Nanobody variants against a Photobacterium heat-shock protein

The starting design is a 116-residue nanobody (VHH) that sits across several strands and neighbouring loops of a heat-shock protein from Photobacterium. All structures and binding outcomes here are computed, and none comes from an assay.

Target sequence: MKKNKFCILAMLALPLTGCFSNQHLLSESDQYVGEWVLEGGISIPGITKRQPGMIIEEDLGVAGFTGCNLFKGKVNLDDSAVNFTLPIMTHKMCLPEIVEQEQNIMNVLRHATNIEVVNETLVVDSGDRFLIFEKANKHI

Starting binder: QLQLVESGGGLVQAGGSLRLSCTASGSAALIGWFRQGPGKEREFVAVIIVSRDILYYVDSVKGRFTISRDNAKNTLYLQMNSLKSEDTAVYYCAASETSVTEMDYWGKGTRVTVSS

This is the structural model for those sequences.
Amino acid sequence: MKKNKFCILAMLALPLTGCFSNQHLLSESDQYVGEWVLEGGISIPGITKRQPGMIIEEDLGVAGFTGCNLFKGKVNLDDSAVNFTLPIMTHKMCLPEIVEQEQNIMNVLRHATNIEVVNETLVVDSGDRFLIFEKANKHI
Amino acid sequence: QLQLVESGGGLVQAGGSLRLSCTASGSAALIGWFRQGPGKEREFVAVIIVSRDILYYVDSVKGRFTISRDNAKNTLYLQMNSLKSEDTAVYYCAASETSVTEMDYWGKGTRVTVSS
Repeated sequence: MKKNKFCILAMLALPLTGCFSNQHLLSESDQYVGEWVLEGGISIPGITKRQPGMIIEEDLGVAGFTGCNLFKGKVNLDDSAVNFTLPIMTHKMCLPEIVEQEQNIMNVLRHATNIEVVNETLVVDSGDRFLIFEKANKHI
Repeated sequence: QLQLVESGGGLVQAGGSLRLSCTASGSAALIGWFRQGPGKEREFVAVIIVSRDILYYVDSVKGRFTISRDNAKNTLYLQMNSLKSEDTAVYYCAASETSVTEMDYWGKGTRVTVSS
């Protein structure tokens, strides 16, 4: 396909694509790239300034924070499926309500069936549970 | 404690339409519709993420179902058009007062049967 597979440069190459309305196509994954802060996430004041959330990088690497532990891995965004593989996680002990948040975050990510960006809001769902993230500001 | 009362279920022919209603006793951060078909697990259908005013639908109903609400009446609606036999299920209104992650309160459900 990809990339129509040449759309980024196709206009200048005059390949007779018939598609002048598209100067170039951004990767479908570009909309997911960035820093995402969990809506309604909790942190312990005075213990950490870091908000729960994750960073999705251009290579689809994922690095995140549950409010308790850091996690790392990748997300696969094939047209037919989303799949988070998060094999690396620290093992700090935290207060019960933060552990519950961590369990919910990791459960939804690891069982994700869909991911979508709507109005700079990232929704990840596992069919019956959701994670809602907002795009982080540059100055956070 | 938030209370949710559904109505509007019934029998409808394939291709038909039906509108479900849900009256809520209070405000919610997340409110929407789930369904459970015969022999299947419960799945979400459509939710409103209230803080963002976002309507989020499962792919299988996009373009056919519309979620909306009347804040003055604390009433949530699900307009179901172009119904298919696979839409046959018990439909539940569900909500969370503060969490945007999972539903804490559930209605008793209203049955929708789509005949071929």

Numbering is sequential along each chain and follows no antibody scheme. In the starting model, binder Phe34, Phe44, Val47 and Tyr56 gather around target Phe130, while binder Ile49 and Val100 meet target Ile132. Salt bridges join binder Arg52 to target Glu39 and Glu134, binder Lys62 to target Glu116, and binder Glu102 to target Arg129. Backbone hydrogen bonds link binder Phe44 to target Gly127 and binder Thr101 to target Phe130. Each candidate carries one edit to the template, meaning the best binder so far.

Our calculations indicate that Tyr56Arg strongly disfavors complex formation. The binder's tyrosine hydrogen-bonds to target Asn114 and Asp125 and lies against target Glu116, Val123, Asp125 and Phe130. With arginine, no reliable pose emerges. A positive charge might seem suited to the nearby acids, but it probably cannot replace a flat ring with a hydroxyl at its tip.

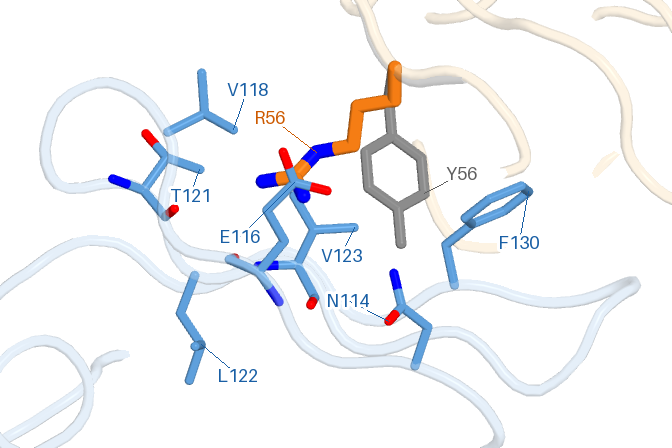
Tyr56Arg laid onto the template's pose near target Asn114, Glu116, Val123 and Phe130, with the old side chain gray, the new one orange and target residues blue. These views use one predicted model apiece and draw its polar contacts as dashes; only those that persist from model to model count as bonds in the text.

With Val50Ile, the binder is predicted to hold the target less firmly. Binder Val50 has no lasting contact with the target, and the isoleucine variant cannot be placed with confidence, so contacts do not explain the loss. The extra methyl group may disturb the CDR2 loop, which carries binder Ile49, Ser51 and Arg52.

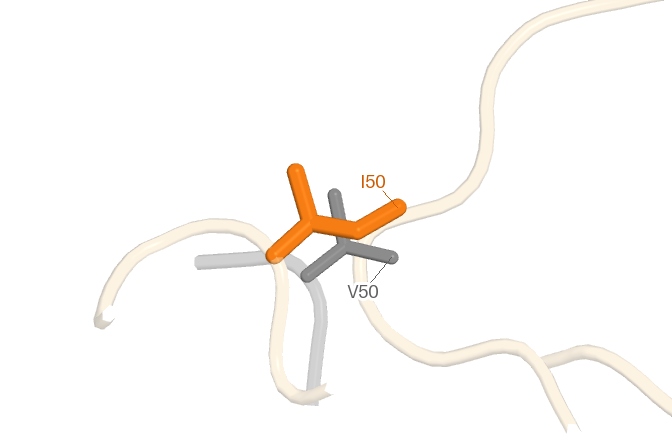
Val50Ile, with no target residue near enough to be drawn.

Adding Tyr56Lys is expected to make binding far weaker. Lysine has neither the ring that rests on target Val123 and Phe130 nor the hydroxyl suited to target Asn114 and Asp125, and the modelled complex becomes uncertain. As with arginine, charge alone appears to be a poor substitute for shape.

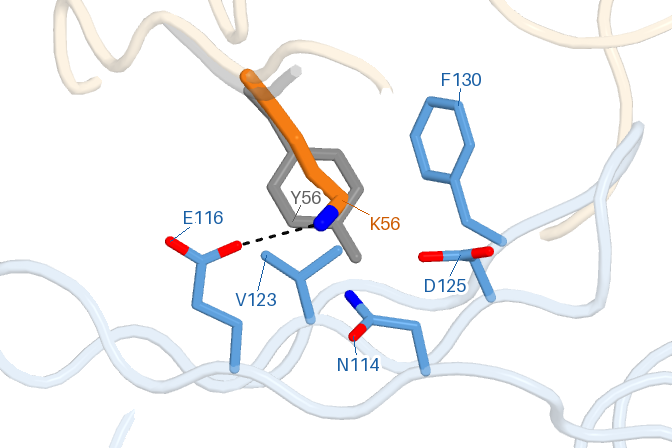
Tyr56Lys beside target Asn114, Glu116, Val123, Asp125 and Phe130.

By our calculations, Arg52Ser makes the complex much less favorable. Binder Arg52 pairs with both Glu39 and Glu134 of the target and also leans on the latter. Serine is neutral and probably too short to span these acids, and the candidate finds no dependable pose.

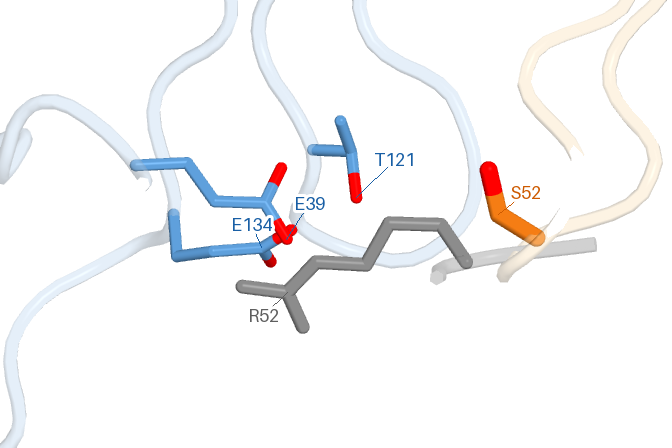
Arg52Ser with target Glu39, Thr121 and Glu134.

With Val100Glu, the modelled hold on the target is much looser. Val100, in the binder's CDR3 loop, touches target Glu39 and Ile132. The variant's placement is unresolved, but the original pose would put a carboxylate beside another acid and a hydrophobic side chain, a likely mismatch with both.

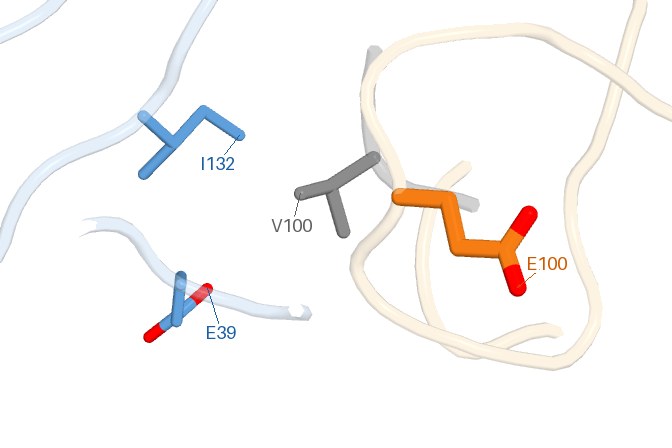
Val100Glu next to target Glu39 and Ile132.

Arg52Asn is predicted to weaken binding greatly. Asparagine can donate hydrogen bonds, but it lacks the length and charge behind the salt bridges to target Glu39 and Glu134. No convincing complex results, which suggests that polarity is not enough here.

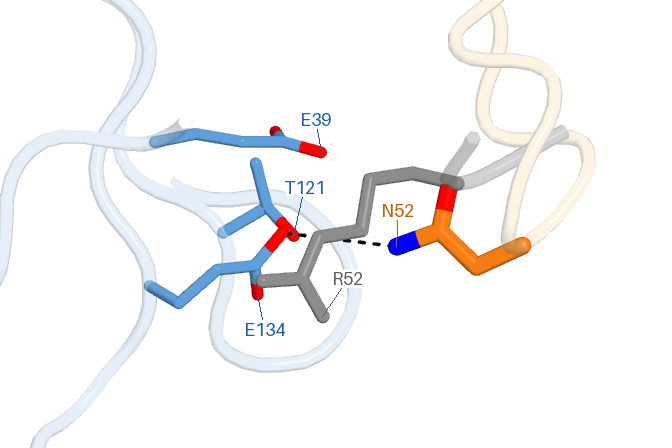
Arg52Asn with target Glu39, Thr121 and Glu134.

The calculations show Arg52Leu heavily disfavoring association. Leucine could in principle mimic arginine's aliphatic stem against target Glu134, but it cannot pair with either acid, and its pose is uncertain too. Small, polar and hydrophobic replacements all fare poorly, pointing to a need for charge and reach. The starting design remains the template.

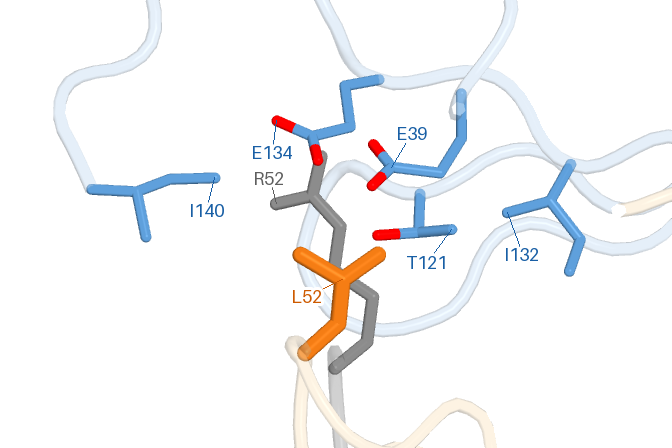
Arg52Leu among target Glu39, Thr121, Ile132 and Glu134.

With Val100Gly, the binder is predicted to hold the target far more firmly. Valine's contacts with target Glu39 and Ile132 give way to a backbone hydrogen bond between the glycine and target Phe130. Having no side chain, glycine plausibly lets the loop bend and approach the target strand more closely. The gain comes despite losses elsewhere: binder Phe34 leaves target Phe130, binder Phe44 loses its backbone bond to target Gly127, and binder Arg52 loses its bridge to target Glu39. This candidate becomes the template.

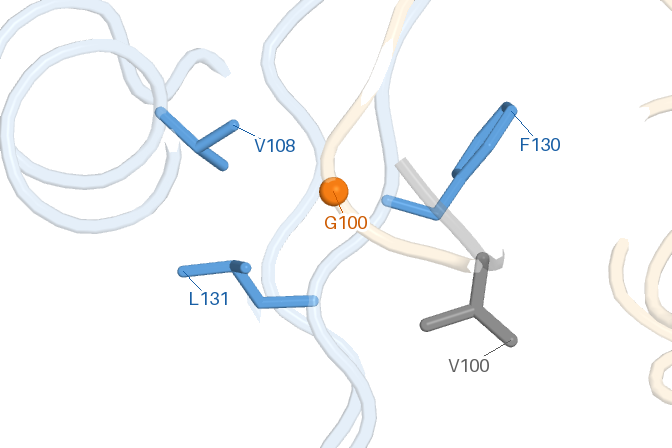
Val100Gly, with the earlier binder laid onto the new pose, near target Val108, Phe130 and Leu131.

Adding Tyr56Thr to this template is expected to make binding much weaker. Threonine retains a hydroxyl, but on a side chain probably too short to reach target Asn114 and Asp125 or cover target Val123 and Phe130 as tyrosine does. The model offers no trustworthy arrangement for the pair.

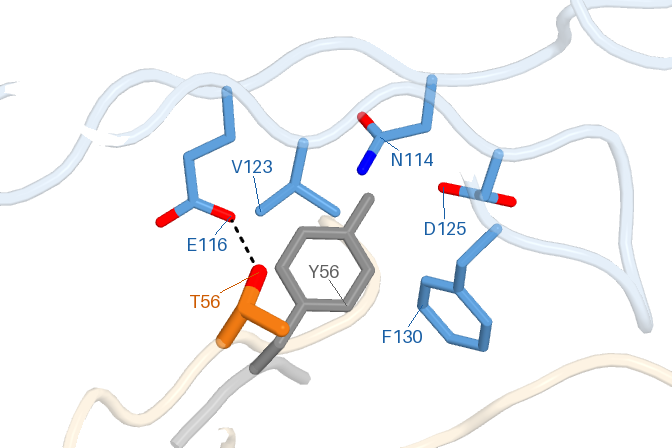
Tyr56Thr facing target Asn114, Glu116, Val123, Asp125 and Phe130.

Our calculations indicate that Ser99Ala is roughly neutral toward complex formation. Binder Ser99 only grazes target Glu39, Phe130 and Ile132, and alanine likewise just brushes the latter two. The serine hydroxyl thus seems dispensable. Binder Arg52 regains its bridge to target Glu39 without a clear benefit, and the edit is not kept.

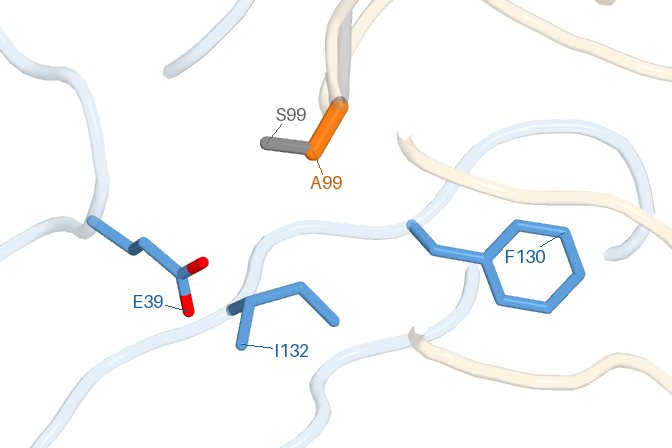
Ser99Ala near target Glu39, Phe130 and Ile132.

With Gly100Phe, the computed grip on the target is far weaker. The new ring rests against target Gly40, and this position no longer bonds to the backbone of target Phe130. Binder Phe44 gains contact with target Asp125 and recovers its backbone bond to target Gly127, while binder Ser99 hydrogen-bonds to the backbone of target Glu39. These additions do not compensate, perhaps because the bulky ring forces the loop into a poorer fit.

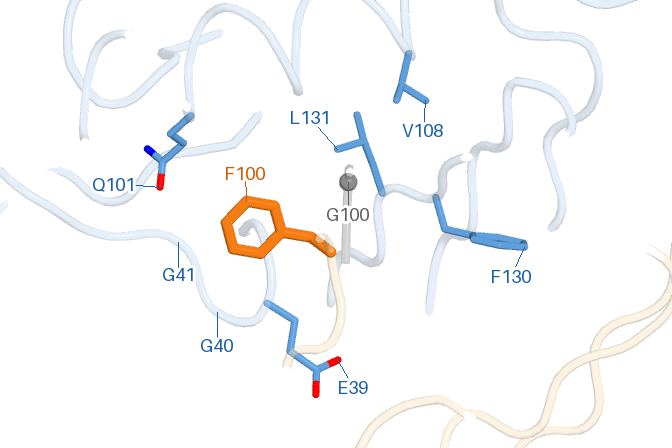
Gly100Phe among target Glu39, Gly40, Gly41, Phe130 and Leu131.

Introducing Gly100Asp is predicted to weaken binding sharply. Where glycine bonds to the backbone of target Phe130, aspartate leaves the pose undetermined. It probably crowds this close approach, and burying its charge would add a desolvation cost.

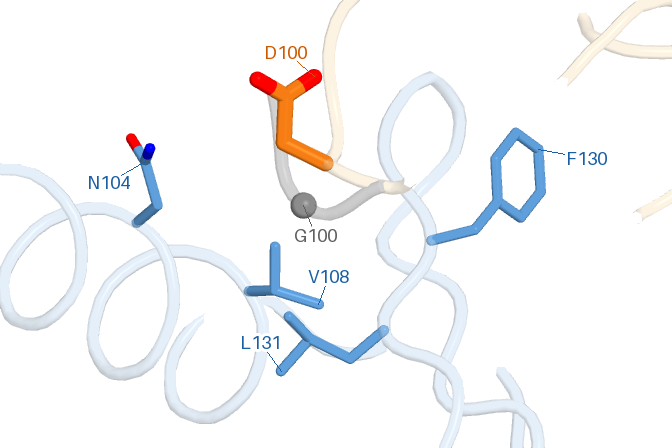
Gly100Asp laid onto the template's pose, near target Asn104, Val108, Phe130 and Leu131.

In our calculations, Ser99Leu favors complex formation. Serine's glancing contacts are replaced by leucine seated against target Ile132. Binder Phe44 also gains contact with target Gly127, and binder Arg52 again bridges to target Glu39. Alanine restores that bridge too without improving the prediction, so leucine's longer hydrophobic reach is the likelier cause. The template now carries Ser99Leu + Val100Gly.

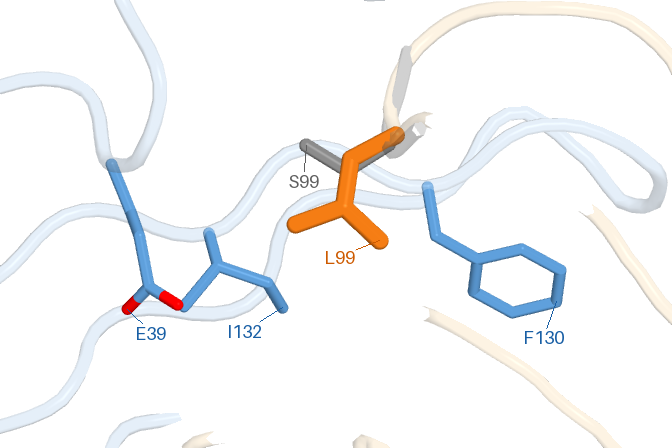
Ser99Leu near target Glu39, Phe130 and Ile132.

With Gly100Asp, now beside binder Leu99, the binder is predicted to hold the target much less firmly. The template's backbone bond to target Phe130 again gives way to a complex with no well-defined pose. The neighbouring leucine apparently does not make this position tolerant of an acid, and glycine stays.

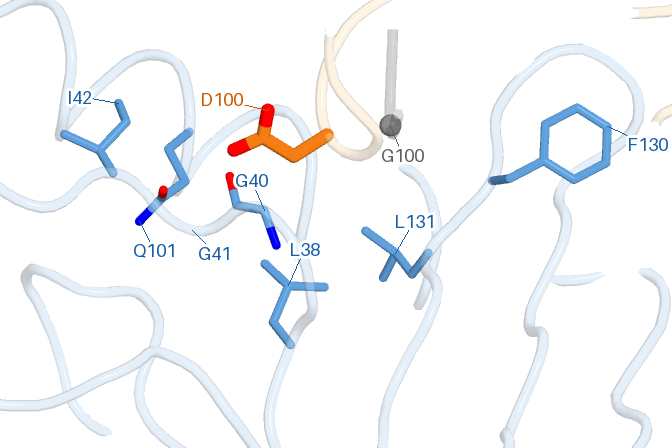
Gly100Asp with target Leu38, Gly40, Gly41, Phe130 and Leu131.

Adding Tyr56Val is expected to make binding weaker. Valine only skims target Asn114, Glu116, Val123, Asp125 and Phe130, and tyrosine's hydrogen bonds are gone. Binder Lys62 also loses its bridge to target Glu116, and binder Glu102 comes near the like-charged target Asp128. The drop is smaller than with threonine, but the templates differ, so the side chain alone cannot be credited. Tyrosine is retained.

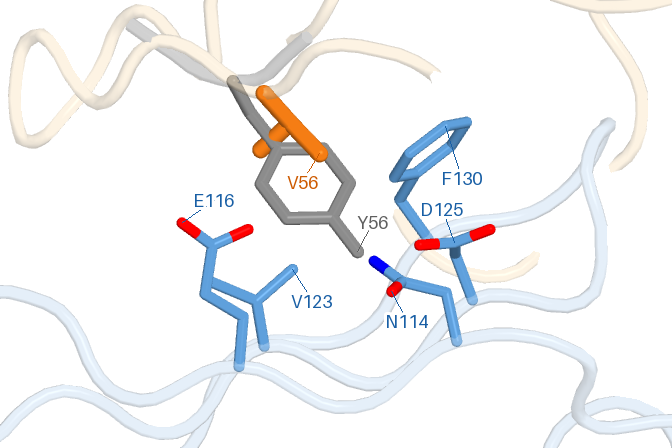
Tyr56Val facing target Asn114, Glu116, Val123, Asp125 and Phe130.

Our calculations indicate that Thr101Phe strongly disfavors the complex. In the template, binder Thr101 makes only faint contact with target Asn104, Asp128 and Arg129. Phenylalanine nestles among target Leu38, Gln101, Asn104, Ile105 and Leu131 and forms a backbone bond with target Phe130. Binder Phe34 and Leu99 also gain contact with target Phe130 and Glu39, respectively. However, binder Gly100 loses its backbone bond to target Phe130, and binder Ile49 leaves target Val123. The ring may shift the loop along the strand at a cost that the added contacts cannot repay.

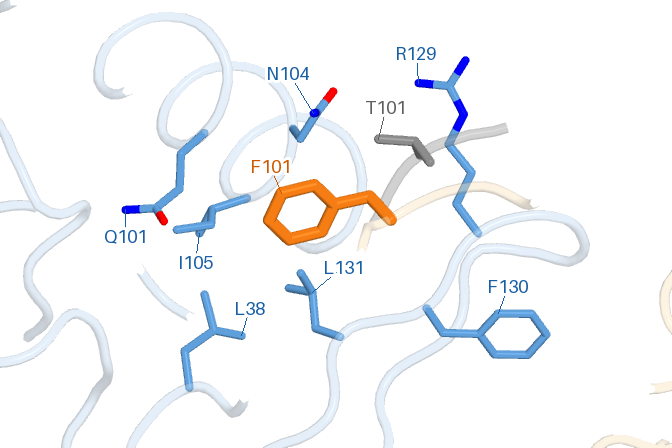
Thr101Phe among target Leu38, Gln101, Asn104, Ile105, Phe130 and Leu131.

The best design of the series is Ser99Leu + Val100Gly. Its predicted binding is far better than that of the starting design, and its interface is modelled with confidence.

Final binder: QLQLVESGGGLVQAGGSLRLSCTASGSAALIGWFRQGPGKEREFVAVIIVSRDILYYVDSVKGRFTISRDNAKNTLYLQMNSLKSEDTAVYYCAASETLGTEMDYWGKGTRVTVSS

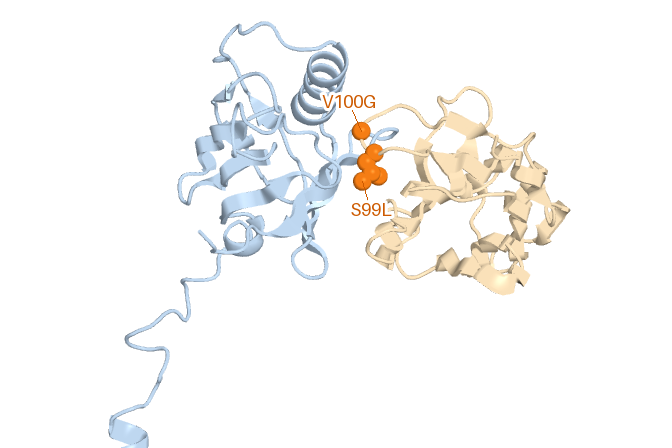
The whole final complex, with the target pale blue, the binder pale orange and the Ser99Leu + Val100Gly positions as orange spheres.

Against this target, the predictions favor a binder that covers the hydrophobic strand surface and pairs with the charges around it. Binder Leu30, Phe44 and Val47 cover target Phe130, binder Ile49 meets target Val123 and Ile132, and binder Ile54 meets target Val118 and Thr121, although none of these is varied here. Binder position 56 does best with tyrosine, which combines a ring for that surface with hydrogen bonds to target Asn114 and Asp125. Binder position 52 does best with the long, positive arginine between target Glu39 and Glu134, while binder Lys62 and Glu102 supply further bridges to target Glu116 and Arg129.

In the binder's CDR3, the predictions favor hydrophobic leucine at 99 to reach target Ile132, glycine at 100 to bond with the backbone of target Phe130, and the small threonine over phenylalanine at 101. Among binder edits, they disfavor short or basic replacements at 56, neutral replacements at 52, acidic or bulky residues at 100, and enlarging Val50 to isoleucine.